The target is the cysteine protease YraA.

Target sequence: MAELSGKKILVLVTNQGVEQDELKVPLEKLRADGAEVTVAAPETGEVKSLVGDWDRGETFPVDQTISSVNESEYDLLLLPGGTLNADALRLDQDAQKTAKAFASSGRPVAALCHGPWLLVETGLVDGKTLTSYPSVKTDIVNAGGNWVDQEVKVCPAKEWTLITSRNPGDLDAFVGAIEEQLTA

Starting binder sequence: LYYYYDDTPEGLRAYHAQLVAALEEEFRRLGPAAGSRRERVRRINEVTNPVDAAIAEAIERERQ

A model of the two together, with the target as the first chain:
């Protein structure tokens, strides 16, 4: 079990459409490690998840709105996928500012599945090597990123670390890379 | 496996993919002796990161 007491992790999602396990698994594992994990969304209330972009999943409480978050208090930014979630999140101006702040300060970002769409939108994938859900590959390449098919890619380029994975089957390895990043 | 790649982004990506496949095959063959999942992920990234740096440079060259 990793020891993450004192670590603060910020999760950005929209209020609907996140892939259930891409939120649930990291949230449960990282909190069990002792991290403070904050789920931020555009609106107060709940996050309504989906399974396989189609079936309704569990709901999760919103801890704080994205607009009210003080991002500088957090050690790692986590961007789960889910097609509807990531598609909407990439247009959220506060989410974009948050991602840029993490990268510019050298703080790590972890994103999986469609979660990298926010990084495409902000231009942050330029010069980075990453994976994603396969359908995001062309977007990543067009935005200047180097797409690879890998369970977890940990990219240190450009003085900030990007951790990425492809889909829920990669979650154990993805969370393991986050744990390693925060205990290094 | 032979790693025949030019310095284009496409050629270097194919090389990256072959390195990952070779390591994953080795991990399957060794089973538990391959190490923990965390150790295996670290090994893949250590092996592929230099190739990824070359890919990033090749992409930048193509923009110019």
């Amino acid at each position: 079990m990793a020891e993450l007491s004192g670590k603060k992790i910020l999760v950005l999602v929209t209020n609907q459409g996140v892939e259930q396990d891409e939120l649930k698994v990291p949230l449960e594992k990282l909190r069990a490690d002792g991290a403070e994990v904050t789920v931020a969304a555009p609106e107060t209330g709940e996050v309504k998840s989906l399974v396989g972009d189609w079936d309704r999943g569990e709901t999760f409480p919103v801890d704080q709105t994205i607009s009210s978050v003080n991002e500088s208090e957090y050690d790692l930014l986590l961007l789960p996928g889910g097609t509807l979630n990531a598609d909407a999140l990439r247009l959220d101006q506060d989410a974009q500012k948050t991602a840029k702040a993490f990268a510019s300060s050298g703080r790590p970002v972890a994103a999986l599945c469609h979660g990298p769409w926010l990084l495409v939108e902000t231009g942050l994938v330029d010069g980075k090597t990453l994976t994603s859900y396969p359908s995001v590959k062309t977007d990543i390449v067009n935005a200047g990123g180097n797409w690879v098919d890998q369970e977890v890619k940990v990219c240190p380029a450009k003085e900030w670390t990007l951790i990425t994975s492809r889909n829920p089957g990669d979650l154990d390895a993805f969370v393991g890379a986050i744990e390693e990043q925060l205990t290094a | 496996l032979y790693y025949y790649y030019d310095d284009t982004p496409e050629g270097l990506r194919a090389y990256h993919a072959q390195l990952v496949a070779a390591l994953e095959e080795e991990f399957r063959r060794l089973g538990p002796a391959a190490g923990s999942r965390r150790e295996r992920v670290r090994r893949i990234n250590e092996v592929t990161n230099p190739v990824d740096a070359a890919i990033a440079e090749a992409i930048e060259r193509e923009r110019q």

Every structure here is a computed model, and every gain, loss or lack of change is an estimate rather than a measurement.

## Mutant 1

Q: What does R38->M + I44->V do in the binder's second helix?

A: Predicted binding is essentially unchanged, so the starting design remains the incumbent. M38 gives up arginine's salt bridge to target E179 and instead lies against target A173, G176, A177 and E180. V44 rests on target Q150, which isoleucine only grazed. The new packing may offset the lost charge pair.

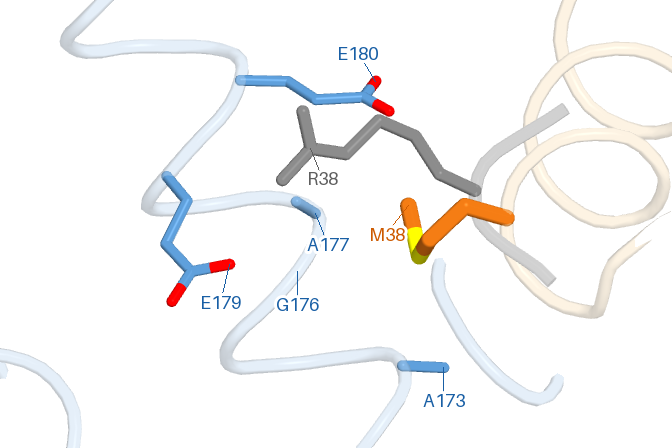
R38->M beside target A173, G176, A177, E179 and E180, with the old side chain gray, the new one orange and the target's residues blue. Throughout, dashed lines are the polar contacts of just the one model drawn; the text goes by what most predictions agree on, which may be fewer bonds.

## Mutant 2

Q: How does R13->Q, in the binder's first helix, fare?

A: It is predicted to improve binding and becomes the incumbent. Arginine and glutamine both hydrogen-bond to N146 in a target loop, so the contacts do not explain the gain. That bond evidently needs no positive charge.

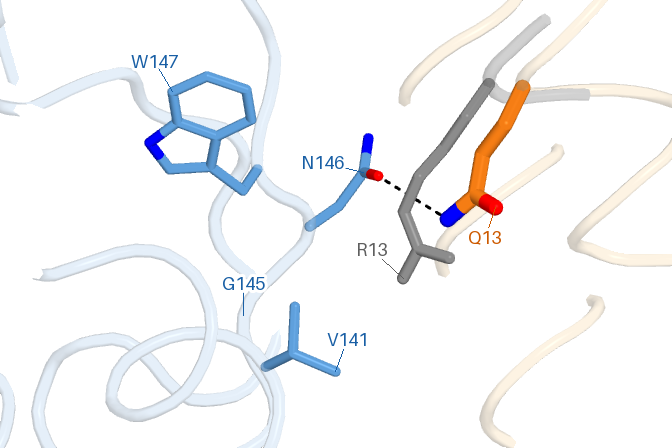
R13->Q beside target V141, G145, N146 and W147.

## Mutant 3

Q: What follows from A53->L + I59->R, further along the second helix?

A: The calculation favors the pair, and both are carried forward. Neither position had a lasting target contact before. L53 now covers target P156 and A157, a nonpolar patch suited to leucine, while R59 forms a salt bridge with target D126 and a hydrogen bond to the backbone of target G144. Binder H16 also shifts from target V148 and Q150 to T129 and K153. Either substitution, or both, could account for the gain.

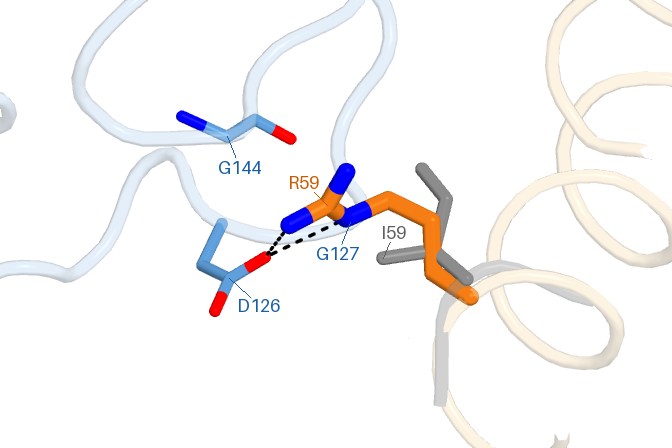
I59->R near target D126, G127 and G144, with the old binder superimposed on the new pose.

## Mutant 4

Q: Does N45->A + L53->Y alter predicted binding?

A: Hardly, and the incumbent stays. Alanine cannot make the hydrogen bonds that N45 formed with the backbone of target strand residues V152 and V154, and it loses contact. Y53 covers target P156 and A157 as leucine did. The N45 bonds seem dispensable here, unless tyrosine compensates.

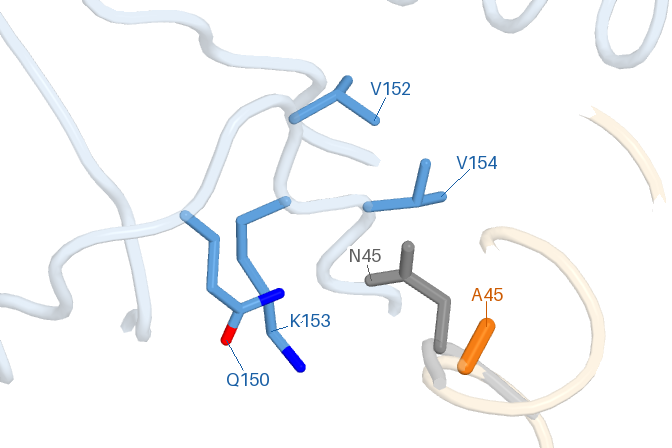
N45->A beside target Q150, V152, K153 and V154.

## Mutant 5

Q: What about Q13->L + N49->G, one in each helix?

A: This mutant is predicted to bind more tightly and takes over as the incumbent. L13 sits against target N146, as Q13 did. G49 surrenders asparagine's hydrogen bond to the backbone of target V154 and only brushes P156. Elsewhere, binder H16 settles against target K153 and binder R38 gains a salt bridge to target D172. Removing a side chain may let the helix seat differently, but the two substitutions cannot be separated.

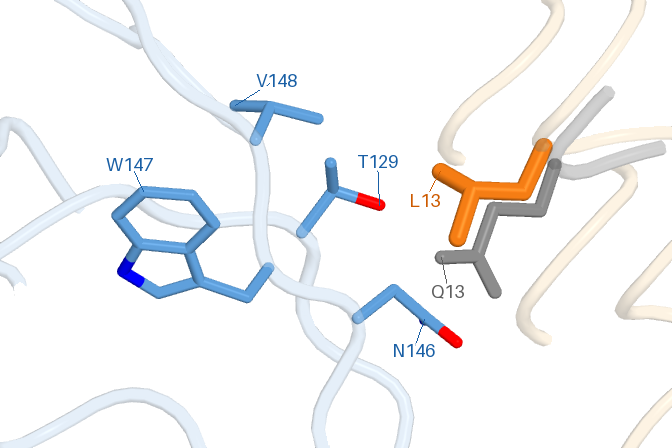
Q13->L beside target T129, N146, W147 and V148.

## Mutant 6

Q: How does the first helix respond to L13->E + H16->R?

A: The pair is predicted to impair binding severely and is discarded. No reliable bound arrangement emerges. In the incumbent, L13 touches target N146 and H16 accepts a close approach and hydrogen bond from target K153. Arginine would put a positive charge beside that lysine, a plausible cost, though E13 may contribute.

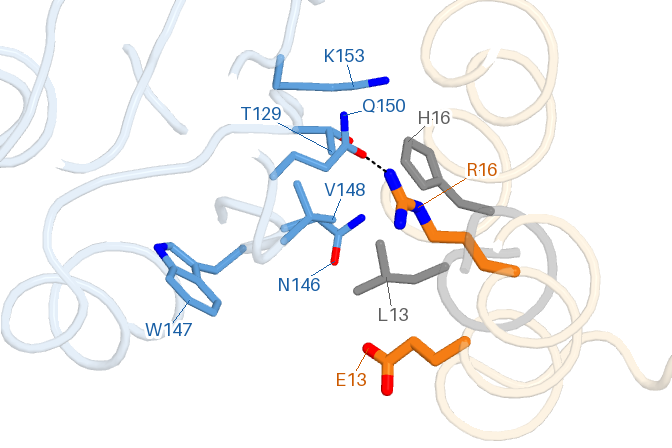
L13->E + H16->R near target T129, N146, V148, Q150 and K153.

## Mutant 7

Q: What is the effect of H16->L + N45->S?

A: The calculation strongly disfavors it and cannot place the binder with confidence, so the incumbent stands. Leucine cannot hydrogen-bond to target K153, and serine may be too short to reach the backbone of target V152 and V154. The earlier tolerance of A45 casts suspicion on L16, but that design still had binder N49, another partner for the same backbone.

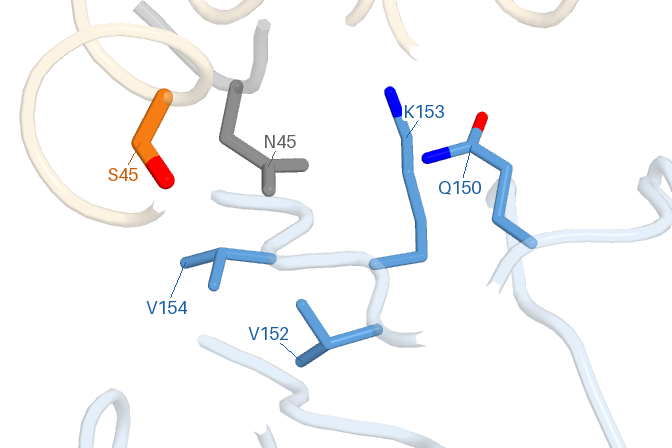
N45->S near target Q150, V152, K153 and V154.

## Mutant 8

Q: What happens with D52->M alone, in the second helix?

A: The mutant is predicted to bind far more weakly and is dropped. D52 forms a salt bridge with target K153 and a hydrogen bond with target T129, while resting on C155 and P156. Methionine touches all of these, plus V154, but makes neither polar bond. Nonpolar contact appears a poor replacement, probably because the lysine and threonine lose their partner.

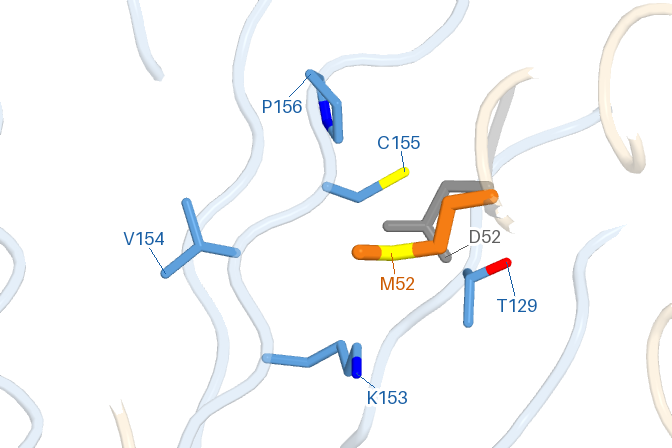
D52->M among target T129, K153, V154, C155 and P156.

## Mutant 9

Q: How does T48->D + D52->Y, a helical turn apart, compare with the incumbent?

A: It is heavily disfavored by the calculation and is not kept. Binder T48 and D52 both bonded to target K153, and the mutant has no trustworthy docked structure. An aspartate at 48 might in principle pair with the lysine, but it does not rescue a design carrying bulky tyrosine at 52.

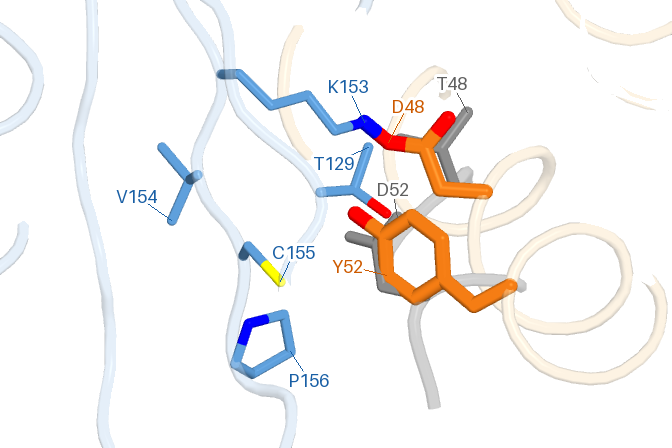
T48->D + D52->Y near target T129, K153, V154, C155 and P156.

## Mutant 10

Q: What does L13->T + H16->E do?

A: It is predicted to impair binding, so the incumbent is retained. E16 replaces histidine's hydrogen bond and packing with a salt bridge to target K153, while the smaller T13 only skims target N146, W147 and V148. Binder R37 and R38 rearrange their contacts too. Looser packing may outweigh the charge pair, which could add little when binder D52 already serves that lysine.

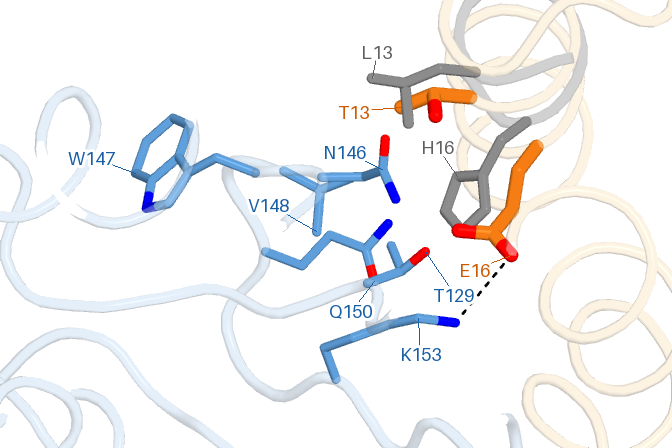
L13->T + H16->E near target N146, W147, V148 and K153.

## Mutant 11

Q: What is the result of D52->F by itself?

A: Much weaker binding is predicted, with no dependable pose, and the substitution is rejected. Phenylalanine offers neither a charge for target K153 nor a hydrogen-bonding group for target T129. As with methionine, losing those bonds is a likely cause, and the ring may also crowd the site.

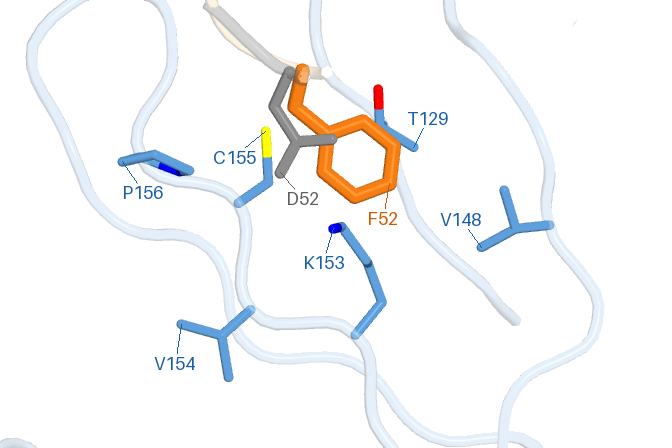
D52->F near target T129, K153, C155 and P156, with the mutant superimposed on the incumbent's pose.

## Mutant 12

Q: How does R37->Y + D52->T fare in the second helix?

A: The calculation disfavors it by a wide margin, and the incumbent holds. Y37 hydrogen-bonds to target E151 and lies against D172 and A173, but lacks arginine's salt bridge to E151 and bond to the G169 backbone. T52 hydrogen-bonds to target K153, without the charge or the link to T129. Two salt bridges disappear together, so neither loss can be singled out.

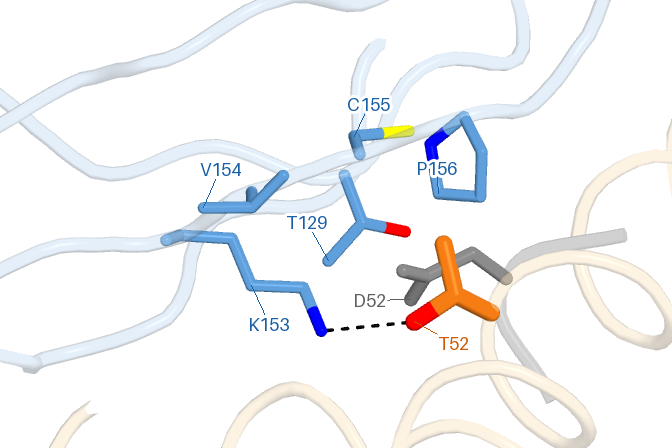
D52->T beside target T129, K153, V154, C155 and P156.

## Mutant 13

Q: What comes of D52->E + I55->V?

A: The pair is predicted to impair binding greatly and is set aside, with its placement on the target uncertain. Glutamate keeps the negative charge but adds a carbon, which may spoil simultaneous bonding to target T129 and K153. Binder I55 only grazed target T129 and N146, so side-chain length at 52 is the likelier explanation, though it is not isolated.

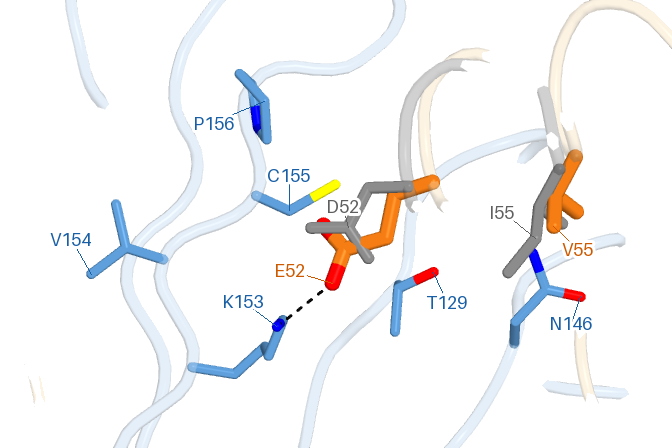
D52->E + I55->V near target T129, N146, K153 and C155.

## Mutant 14

Q: Where does R38->E + D52->H leave the design?

A: It is predicted to bind much more weakly, without a convincing bound structure, and is abandoned. E38 would put a negative charge where arginine paired with target D172 and E179. H52 removes the negative charge that met target K153. Either could be costly.

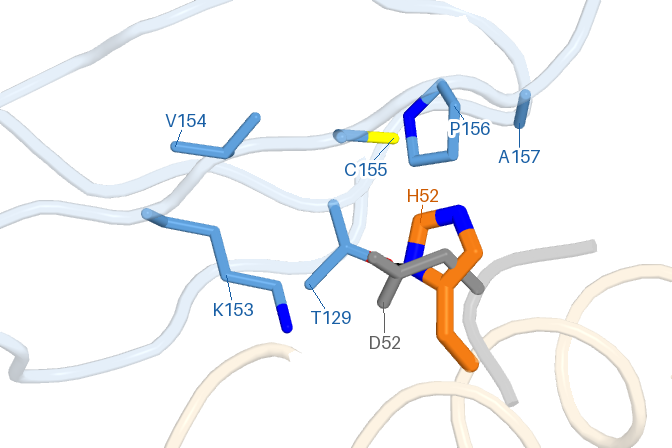
D52->H near target T129, K153, C155, P156 and A157.

## Mutant 15

Q: What does V20->D + A56->H do across the two helices?

A: This combination is sharply disfavored by the calculation and is not adopted. D20 presses against target Q150, which valine scarcely reached, and H56 touches target K158 as alanine did. The contacts do not explain the decline. An unpaired charge at 20 or extra bulk at 56 might be responsible.

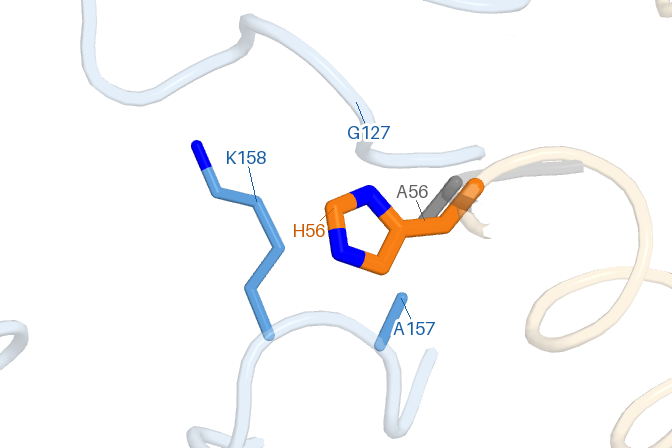
A56->H beside target G127, A157 and K158.

## Mutant 16

Q: How does L13->F + R38->M compare?

A: The calculation shows no real preference, so the incumbent continues. F13 keeps the contact with target N146 and extends to V148. M38 lies on target A173 and G176, giving up the salt bridges to D172 and E179 but also escaping a nearby like charge, target K29. Methionine has now appeared at 38 in two neutral pairs, suggesting that packing can replace charge there.

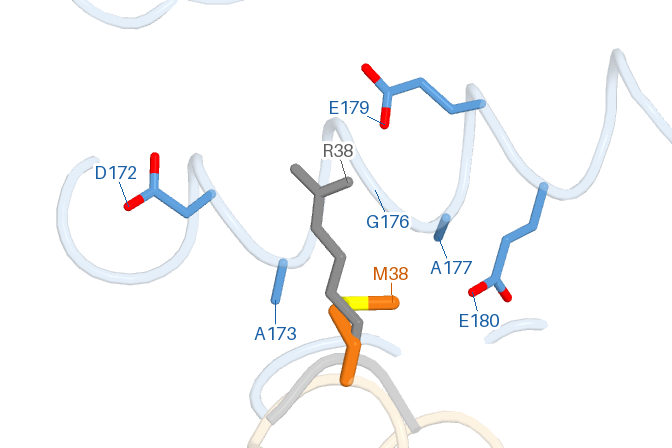
R38->M beside target D172, A173, G176 and E179.

## Mutant 17

Q: What is the effect of R42->N + L53->I in the second helix?

A: Predicted binding stays about level, and neither is carried forward. N42 loses arginine's salt bridge to target E180 and hardly reaches it. I53 keeps target P156 but lets go of A157. The salt bridge seems to add little, and covering the proline may suffice at 53.

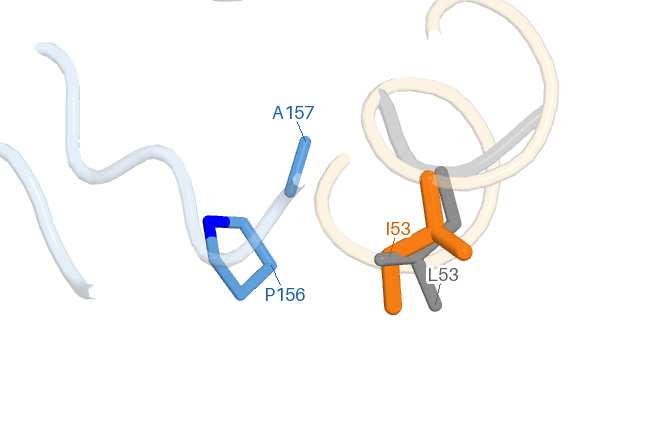
L53->I beside target P156 and A157.

## Mutant 18

Q: What does R59->K do?

A: It is neutral in the calculation, and the incumbent keeps its arginine. Lysine preserves the hydrogen bond to the backbone of target G144 and trades the salt bridge with D126 for a hydrogen bond to N146. These loops seem to accommodate either long, positive side chain.

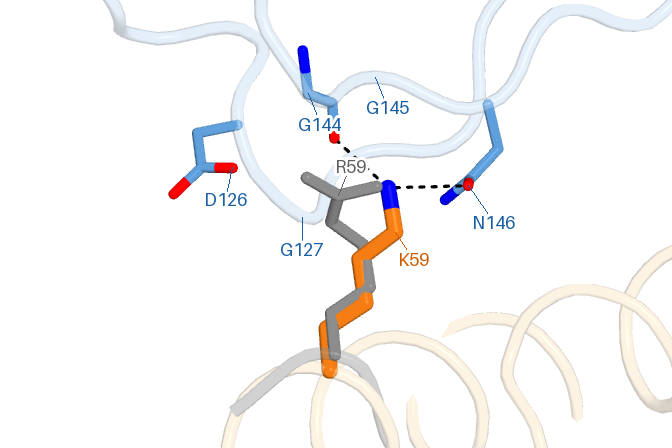
R59->K near target D126, G127, G144, G145 and N146.

## What the target wants

The best design is mutant 5, which differs from the start by R13->L + N49->G + A53->L + I59->R. It is predicted to bind far more tightly than the starting design, with a confidently modelled interface.

Final binder sequence: LYYYYDDTPEGLLAYHAQLVAALEEEFRRLGPAAGSRRERVRRINEVTGPVDLAIAEARERERQ

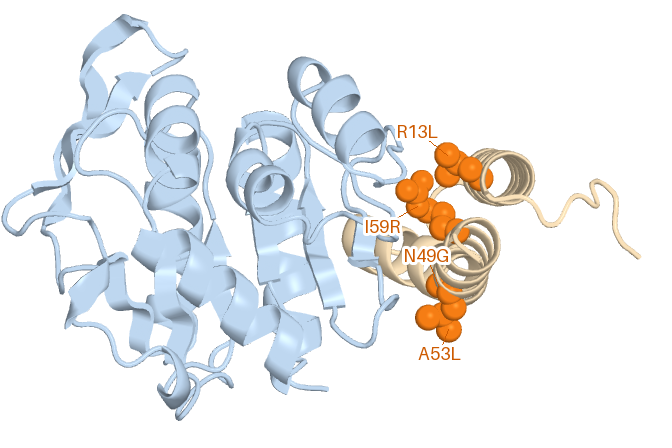
The whole final complex, with the target pale blue, the binder pale orange and the side chains that differ from the start as orange spheres.

Above all, the predictions favor aspartate at binder position 52, where a short, negative side chain joins target K153 and T129. Binder H16 and T48 also hydrogen-bond to that lysine. Every mutant replacing D52 or H16 was disfavored, although only D52 was changed alone.

Around this center, the predictions favor a sizeable uncharged side chain at binder 13 against target N146, a hydrophobic one at 53 over target P156, and arginine or lysine at 59 reaching the backbone of target G144. Glycine at 49 is supported only together with L13. Binder R37 pairs with target E151, V41 rests on V152, and N45 bonds to the strand backbone, though their individual worth is unresolved. Binder positions 38 and 42 look more forgiving, accepting methionine and asparagine in paired substitutions.

The predictions argue most firmly against trading the polar bonds of D52 for hydrophobic bulk. With less certainty, they also discourage lengthening it to glutamate, placing a positive charge at binder 16 beside target K153, or placing a negative one at binder 38 beside target D172 and E179.